# Reading a nanobody interface on a NIPSNAP domain protein

An aspartate projects from a helix of the target, a NIPSNAP domain-containing protein from Chloroflexota, placing a negative charge among leucines and arginines. We follow a 115-residue nanobody modelled against this patch, making each mutation on the best design so far. All structures and changes in binding here come from computation, not from measurement.

Target sequence: MIYELRTYWAHPGKIEALHHRFRSLTLDIFARRGMQVVGFWTPQPATPETGDLVYLMAFSDAAAKEIAWEGFRADPEWQAGKAASEVDGPLVAQIVSTLLEPTDYSPLR

Starting nanobody: QLQLVESGGGLVQAGGSMRLSCAASRNVEDLSVGWHRQAPGKQRELVAKIADDFILYADSVKGRFTISRDNTKNTVYLQMNSLKVEDTAVYYCAARDLNEPPLYWGQGTQVTVSS

A model of the two together, with the target as the first chain:
């Protein structure tokens, strides 16, 4: 397995709308498309350096990750729901993605 | 764990109306519920979705279809008006608890629109 750590920064005043979109739209699409989520966290403390929301995805390999995200970005439910959630402006200011290979002592391999 | 039962499908003439029901085994106010359809030889597509105050419609059904929920009956409805032959499909209810990862599907109900 390979893992992708994703860190999101929300625009001012948009963090609750971002959480709502994950709950109400994004997780449905992940589930329907077989995209495995390990977990979601909020940094403690949340600062400009830490981001606002962190989550970990699991994929079989890096090629599977690219195919999955291409499919997600092209998904009509995603495109319609993103547009609907952003009628008052974008929710996300920045995303940082880090691809992670587990160590041989990791419980998640 | 989450059980979904669709009903209300059948045969209807073009221009007619039909209401589909999706009864859930949990409180529907805690669910994301969507209607999807699959016509013969086509990919399954989202028709409408309701989650809390978040409602979506596919462009092909906007103004004709309405999704709603009745929390006292744990049921989500799809009211389909001005039906067209191209609306002919198997309609599936899909739902997820807003706090849990798994998405659950109903067995589907056939809608046939005749000219």
């Amino acid at each position: 397995m390979i893992y992708e750590l994703r860190t999101y920064w929300a625009h001012p005043g948009k963090i609750e709308a971002l959480h709502h979109r994950f709950r109400s739209l994004t997780l449905d699409i992940f589930a329907r498309r077989g995209m495995q989520v390990v977990g979601f966290w909020t940094p403690q403390p949340a600062t400009p350096e830490t981001g606002d929301l962190v989550y970990l995805m699991a994929f079989s390999d890096a090629a599977a990750k690219e195919i999955a995200w291409e499919g997600f970005r092209a998904d009509p439910e995603w495109q319609a729901g993103k547009a609907a959630s952003e009628v008052d402006g974008p929710l996300v200011a920045q995303i940082v993605s880090t691809l992670l290979e587990p160590t041989d002592y990791s419980p998640l391999r | 764990q989450l059980q979904l039962v669709e009903s209300g499908g059948g045969l209807v003439q073009a221009g007619g109306s039909m209401r589909l029901s999706c009864a859930a085994s949990r409180n529907v106010e805690d669910l994301s519920v969507g209607w999807h359809r699959q016509a013969p030889g086509k990919q399954r597509e989202l028709v409408a979705k309701i989650a809390d105050d978040f409602i979506l419609y596919a462009d092909s059904v906007k103004g004709r279809f309405t999704i709603s929920r009745d929390n006292t009956k744990n049921t989500v409805y799809l009211q389909m008006n001005s039906l067209k032959v191209e609306d002919t499909a198997v309609y599936y209810c899909a739902a997820r608890d807003l706090n849990e990862p798994p998405l659950y599907w109903g067995q589907g109900t056939q809608v046939t629109v005749s000219s």

Numbering runs sequentially along each chain, not by an antibody scheme. The aspartate is target D28, in a helical stretch from H20 to R32, and a second helical stretch, from E77 to A84, completes the site. The nanobody meets them mainly with its CDR2 and CDR3 loops.

## Trial 1: L98I

Consider L98I, in CDR3, where the leucine rests against target R23. Relative to the starting design, the predicted affinity is raised.

The isoleucine only grazes target R23 and L27. Meanwhile, binder N99 gains a hydrogen bond to R23, and binder D52 loses its contact with target H20. Branching nearer the backbone may help by adjusting the loop, since the new side chain itself touches so little. L98I is carried forward.

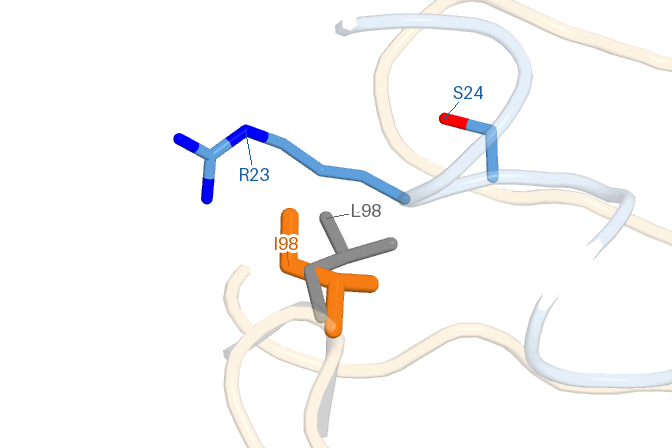
L98I beside target R23 and S24, with the old side chain in gray, the new one in orange and target residues in blue. Each close-up shows one of several predicted models, with close polar atoms joined by dashes; the text goes by what most predictions agree on, which may be fewer bonds.

## Trial 2: F54Y

F54Y adds a hydroxyl to a CDR2 ring that lies against target S24, L25 and A84. The prediction is that it weakens binding greatly.

The variant cannot be placed reliably on the target, so there are no new contacts to read. The phenylalanine sits between the helical stretches, where a hydroxyl might lack either room or a hydrogen-bond partner. F54 stays.

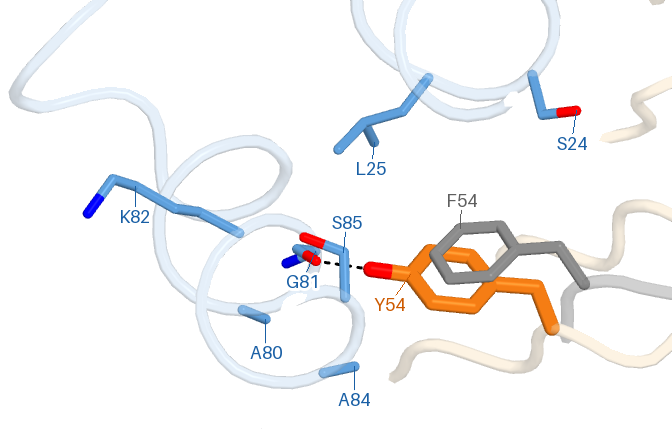
F54Y among target residues including S24, L25, G81 and A84.

## Trial 3: R96V

R96V replaces a CDR3 arginine that forms a salt bridge with target D28, hydrogen-bonds to the backbone of R23 and leans on L27. The variant's modelled grip on the target loosens sharply.

No dependable binding arrangement emerges. Valine is short and uncharged, with no side-chain donor, so losing the arginine's polar contacts is the likely cause. R96 is retained.

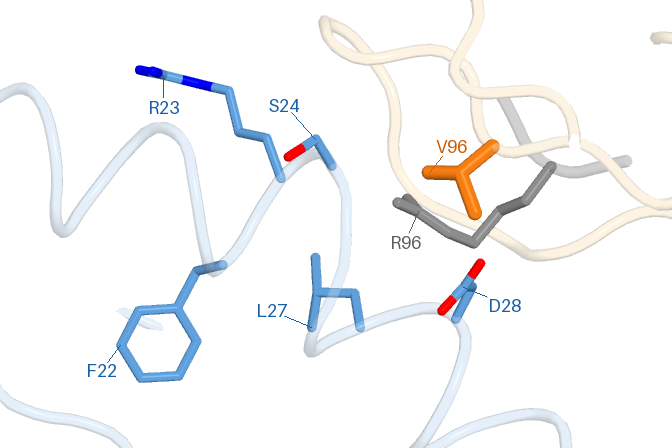
R96V with target F22, R23, S24, L27 and D28.

## Trial 4: P101I

P101I changes a CDR3 proline that just brushes target A31. Its predicted binding places it above the best design so far.

The isoleucine settles against target L27, and binder R96 adds packing against target D28. Covering a leucine with another hydrophobic side chain plausibly helps, as may freeing the backbone from proline's ring. P101I is carried forward alongside L98I.

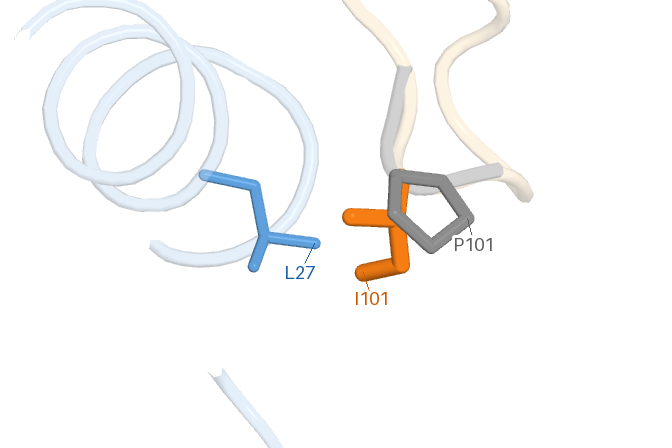
P101I next to target L27.

## Trial 5: L56V

Consider L56V, which shortens a CDR2 side chain lying over target A80 and G81. Compared with the best design so far, the computed affinity is lowered.

Valine still reaches both residues. Binder S32, K49 and F54 gain contacts with target S24, L25 and S85, respectively, but K49 loses its salt bridge to target E77. Perhaps the shorter side chain shifts the nanobody at that bridge's expense. L56 stays.

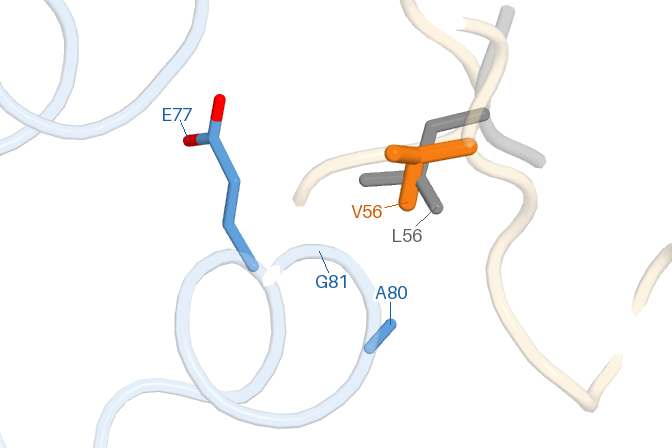
L56V with target E77, A80 and G81.

## Trial 6: N99S

N99S alters a CDR3 asparagine that, in the best design so far, only skims target R23. The expectation is that binding is essentially unchanged.

Serine makes no lasting contact with the target. This suggests that the asparagine contributes little here, despite its earlier hydrogen bond. The mutation is not kept.

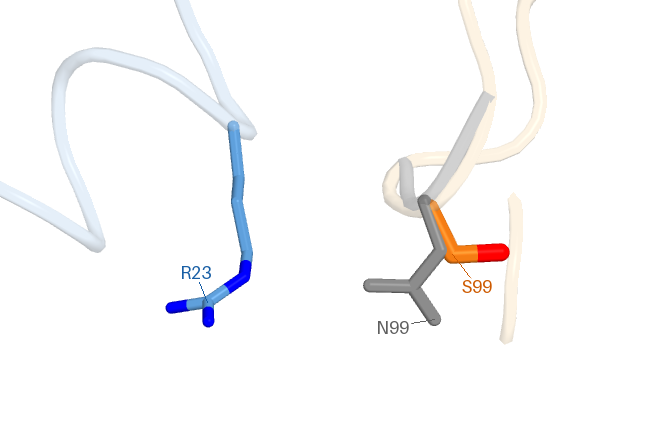
N99S near target R23.

## Trial 7: A51M

A51M lengthens a small CDR2 residue that sits against target S24. The predicted grip of this variant loosens.

Methionine reaches target H20 and R23 as well as S24, but binder F54 comes away from target L25, G81 and A84. The added bulk seems to lever the ring out of its seat, so a local gain costs packing elsewhere. A51 remains.

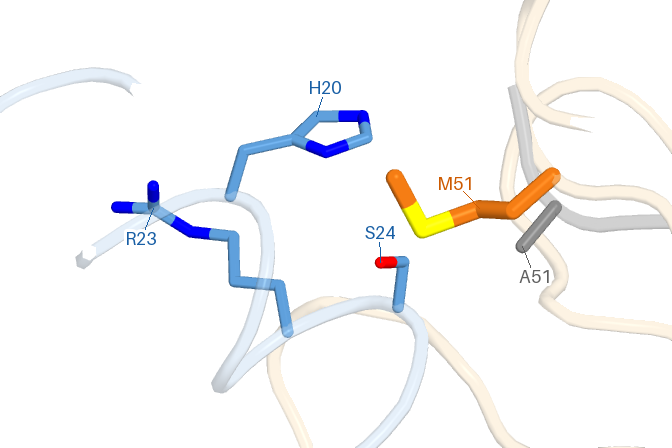
A51M with target H20, R23 and S24.

## Trial 8: R96I

R96I puts isoleucine in place of the arginine that pairs with target D28, lies along L27 and bonds to the R23 backbone. Computed binding places it far below the best design so far.

The model finds no convincing placement. Isoleucine offers more hydrophobic surface than valine, but that apparently cannot replace arginine's reach, charge and hydrogen bonding. R96 stays.

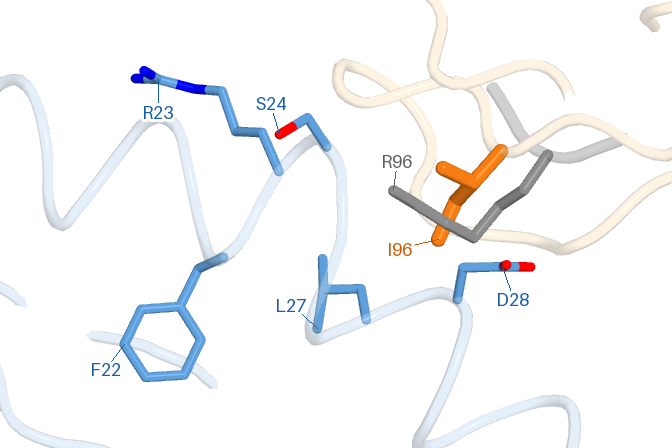
R96I with target F22, R23, S24, L27 and D28.

## Trial 9: L56H

Consider L56H, which exchanges the leucine over target A80 and G81 for a polar ring. Relative to the best design so far, the predicted affinity falls.

Histidine lies against target P76 and E77 instead. Binder F54 trades target A84 for H20, S24 and S85, while binder R96 and W105 lose packing against target D28 and R32, respectively. Together with the valine result, this suggests that leucine's size and shape suit the flat alanine and glycine surface. L56 is retained.

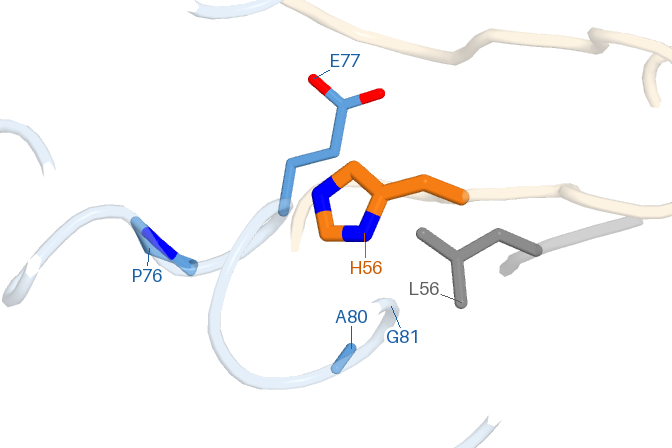
L56H with target P76, E77, A80 and G81.

## Trial 10: K49S

K49S replaces a CDR2 lysine that forms salt bridges with target D28 and E77 and hydrogen-bonds to the S24 backbone. The prediction is that it weakens binding severely.

No trustworthy complex results. Lysine links acidic residues from both helical stretches, and serine probably lacks the length and charge to do so. K49 stays.

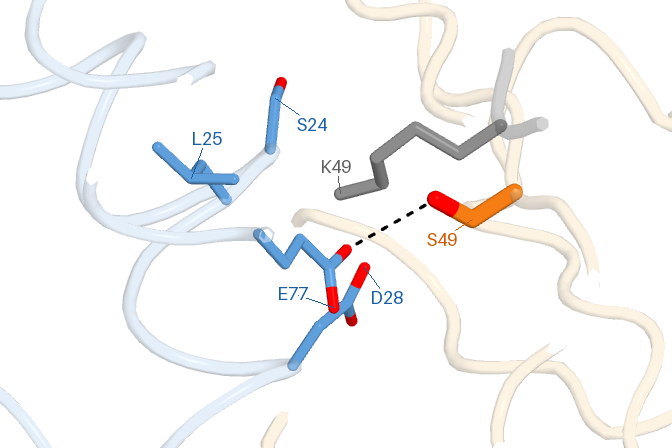
K49S with target S24, L25, D28 and E77.

## Trial 11: E100G

E100G removes the side chain of a CDR3 glutamate that lightly touches target L27. The variant's computed grip slackens.

Glycine also grazes L27, and binder I98 now rests against target R23, so the contacts do not explain the decline. One possibility is that glycine makes the loop more flexible and thus costlier to order on binding. E100 remains.

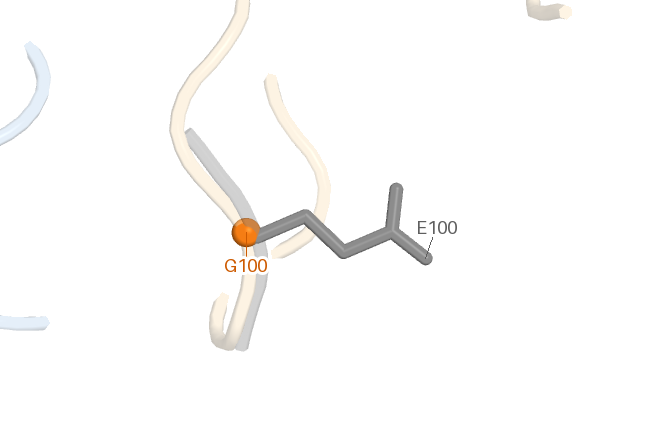
E100G, with no target residue close enough to draw.

## Trial 12: R96V

R96V returns, now in a design carrying I101, and again replaces the arginine that engages target R23, L27 and D28. Its predicted binding lands far below that of the best design so far.

Once more, the nanobody has no well-defined position. The hydrophobic contact from binder I101 apparently cannot compensate for the missing arginine, which is kept.

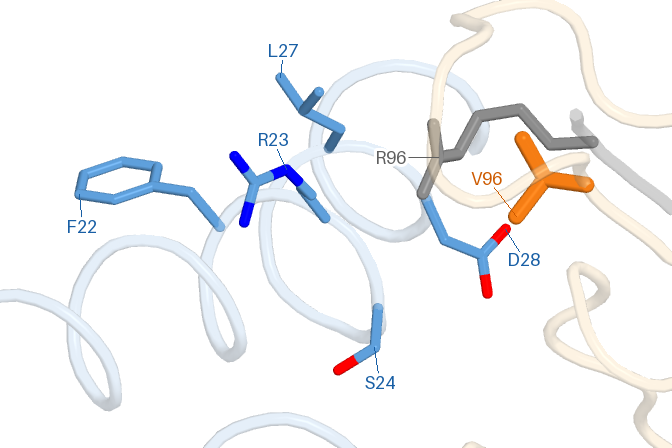
R96V beside target F22, R23, S24, L27 and D28.

## Trial 13: E100W

Consider E100W, which puts a large aromatic group where glutamate skims target L27. Against the best design so far, the modelled affinity is lowered.

Tryptophan finds no stable partner on the target, although binder F54 gains contact with target S24. The contacts offer no clear cause, but so bulky a residue may disturb the loop's shape. The mutation is dropped.

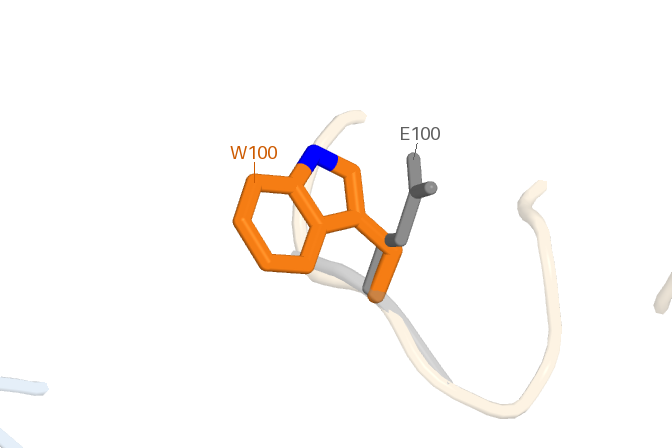
E100W, with no target residue near enough to show.

## Trial 14: E100L

E100L swaps the same glutamate, at the fringe of target L27, for an uncharged residue of similar size. The expectation is that it leaves binding about where it is.

Leucine likewise only brushes L27. Binder F54 gains packing against target S24, and binder R96 loses packing against target D28. Given the glycine and tryptophan results, moderate size seems to matter more here than charge. E100 stays.

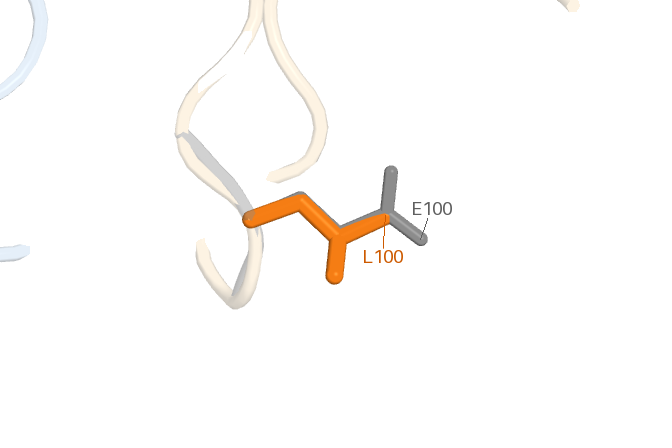
E100L, with no target residue within drawing distance.

## Trial 15: L103P

L103P changes a CDR3 leucine that nestles against target A31 and R32. The predicted grip of the variant loosens drastically.

Its position on the target is uncertain. Proline removes leucine's reach, restricts the backbone and eliminates an amide hydrogen, so lost packing, a distorted loop or both could be responsible. L103 is retained.

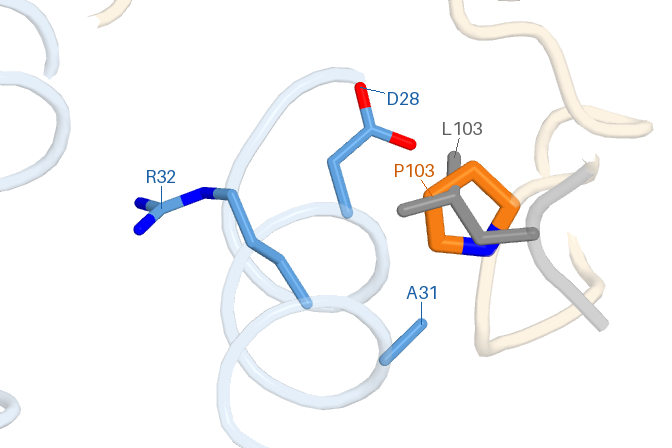
L103P, laid onto the earlier design's pose, with target D28, A31 and R32.

## Trial 16: N99V

N99V puts a branched hydrophobic residue in place of the asparagine that grazes target R23. Computed binding places it roughly level with the best design so far.

Valine touches R23 just as lightly, and binder F54 picks up target S24. As with serine, the position seems too peripheral for its chemistry to matter much. N99 stays.

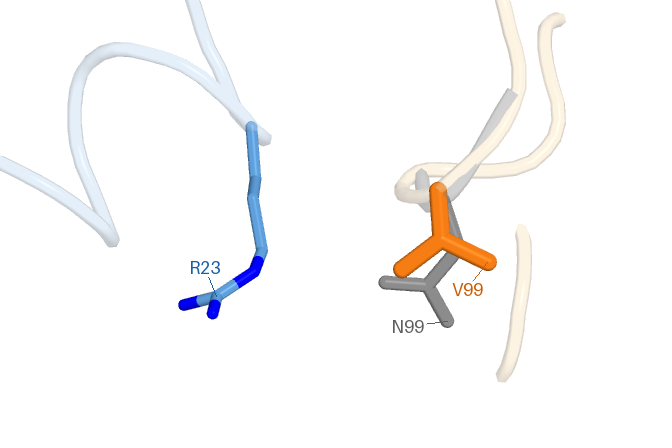
N99V near target R23.

## Trial 17: K49Q

Consider K49Q, which substitutes a neutral amide for the lysine that bridges target D28 and E77 and bonds to the S24 backbone. Relative to the best design so far, the predicted affinity is greatly lowered.

No reliable complex emerges. Glutamine is longer than serine and can donate hydrogen bonds, yet neither substitutes for lysine. The likeliest requirement is a positive charge that reaches between the target's acids. K49 is kept.

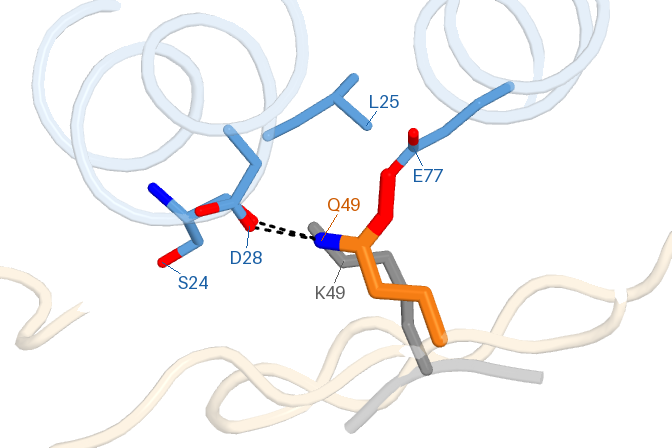
K49Q with target S24, L25, D28 and E77.

## The resulting design

The best design overall carries L98I and P101I, and its predicted binding is far better than that of the starting nanobody.

Final sequence: QLQLVESGGGLVQAGGSMRLSCAASRNVEDLSVGWHRQAPGKQRELVAKIADDFILYADSVKGRFTISRDNTKNTVYLQMNSLKVEDTAVYYCAARDINEIPLYWGQGTQVTVSS

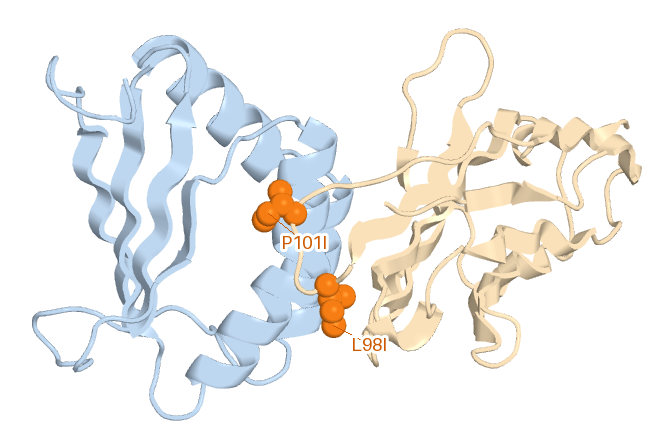
The whole final complex, with the target in pale blue, the binder in pale orange and the side chains changed by L98I and P101I as orange spheres.

## What this target wants from a binder

The predictions favor long, positively charged side chains around target D28. Binder K49 links it to target E77, while binder R96 pairs with it and bonds to the target's backbone. Every neutral replacement tried at these positions brings a large predicted loss.

Around that center, they favor closely fitted hydrophobic residues: phenylalanine at binder position 54 against target L25, G81 and A84, leucine at 56 over A80 and G81, and leucine at 103 against A31 and R32. A small alanine suits position 51. In CDR3, isoleucine is favored at 101, where it covers target L27, and at 98, where its effect may be indirect. Binder S32, L46, D53 and W105 also contact the target, but their importance is untested.

The predictions argue against a hydroxyl on the binder's F54 ring, methionine's bulk at 51, valine or histidine at 56, and proline at 103. At the edge, position 99 accepts serine or valine and position 100 accepts leucine, all without predicted gain, while glycine and tryptophan at 100 are disfavored.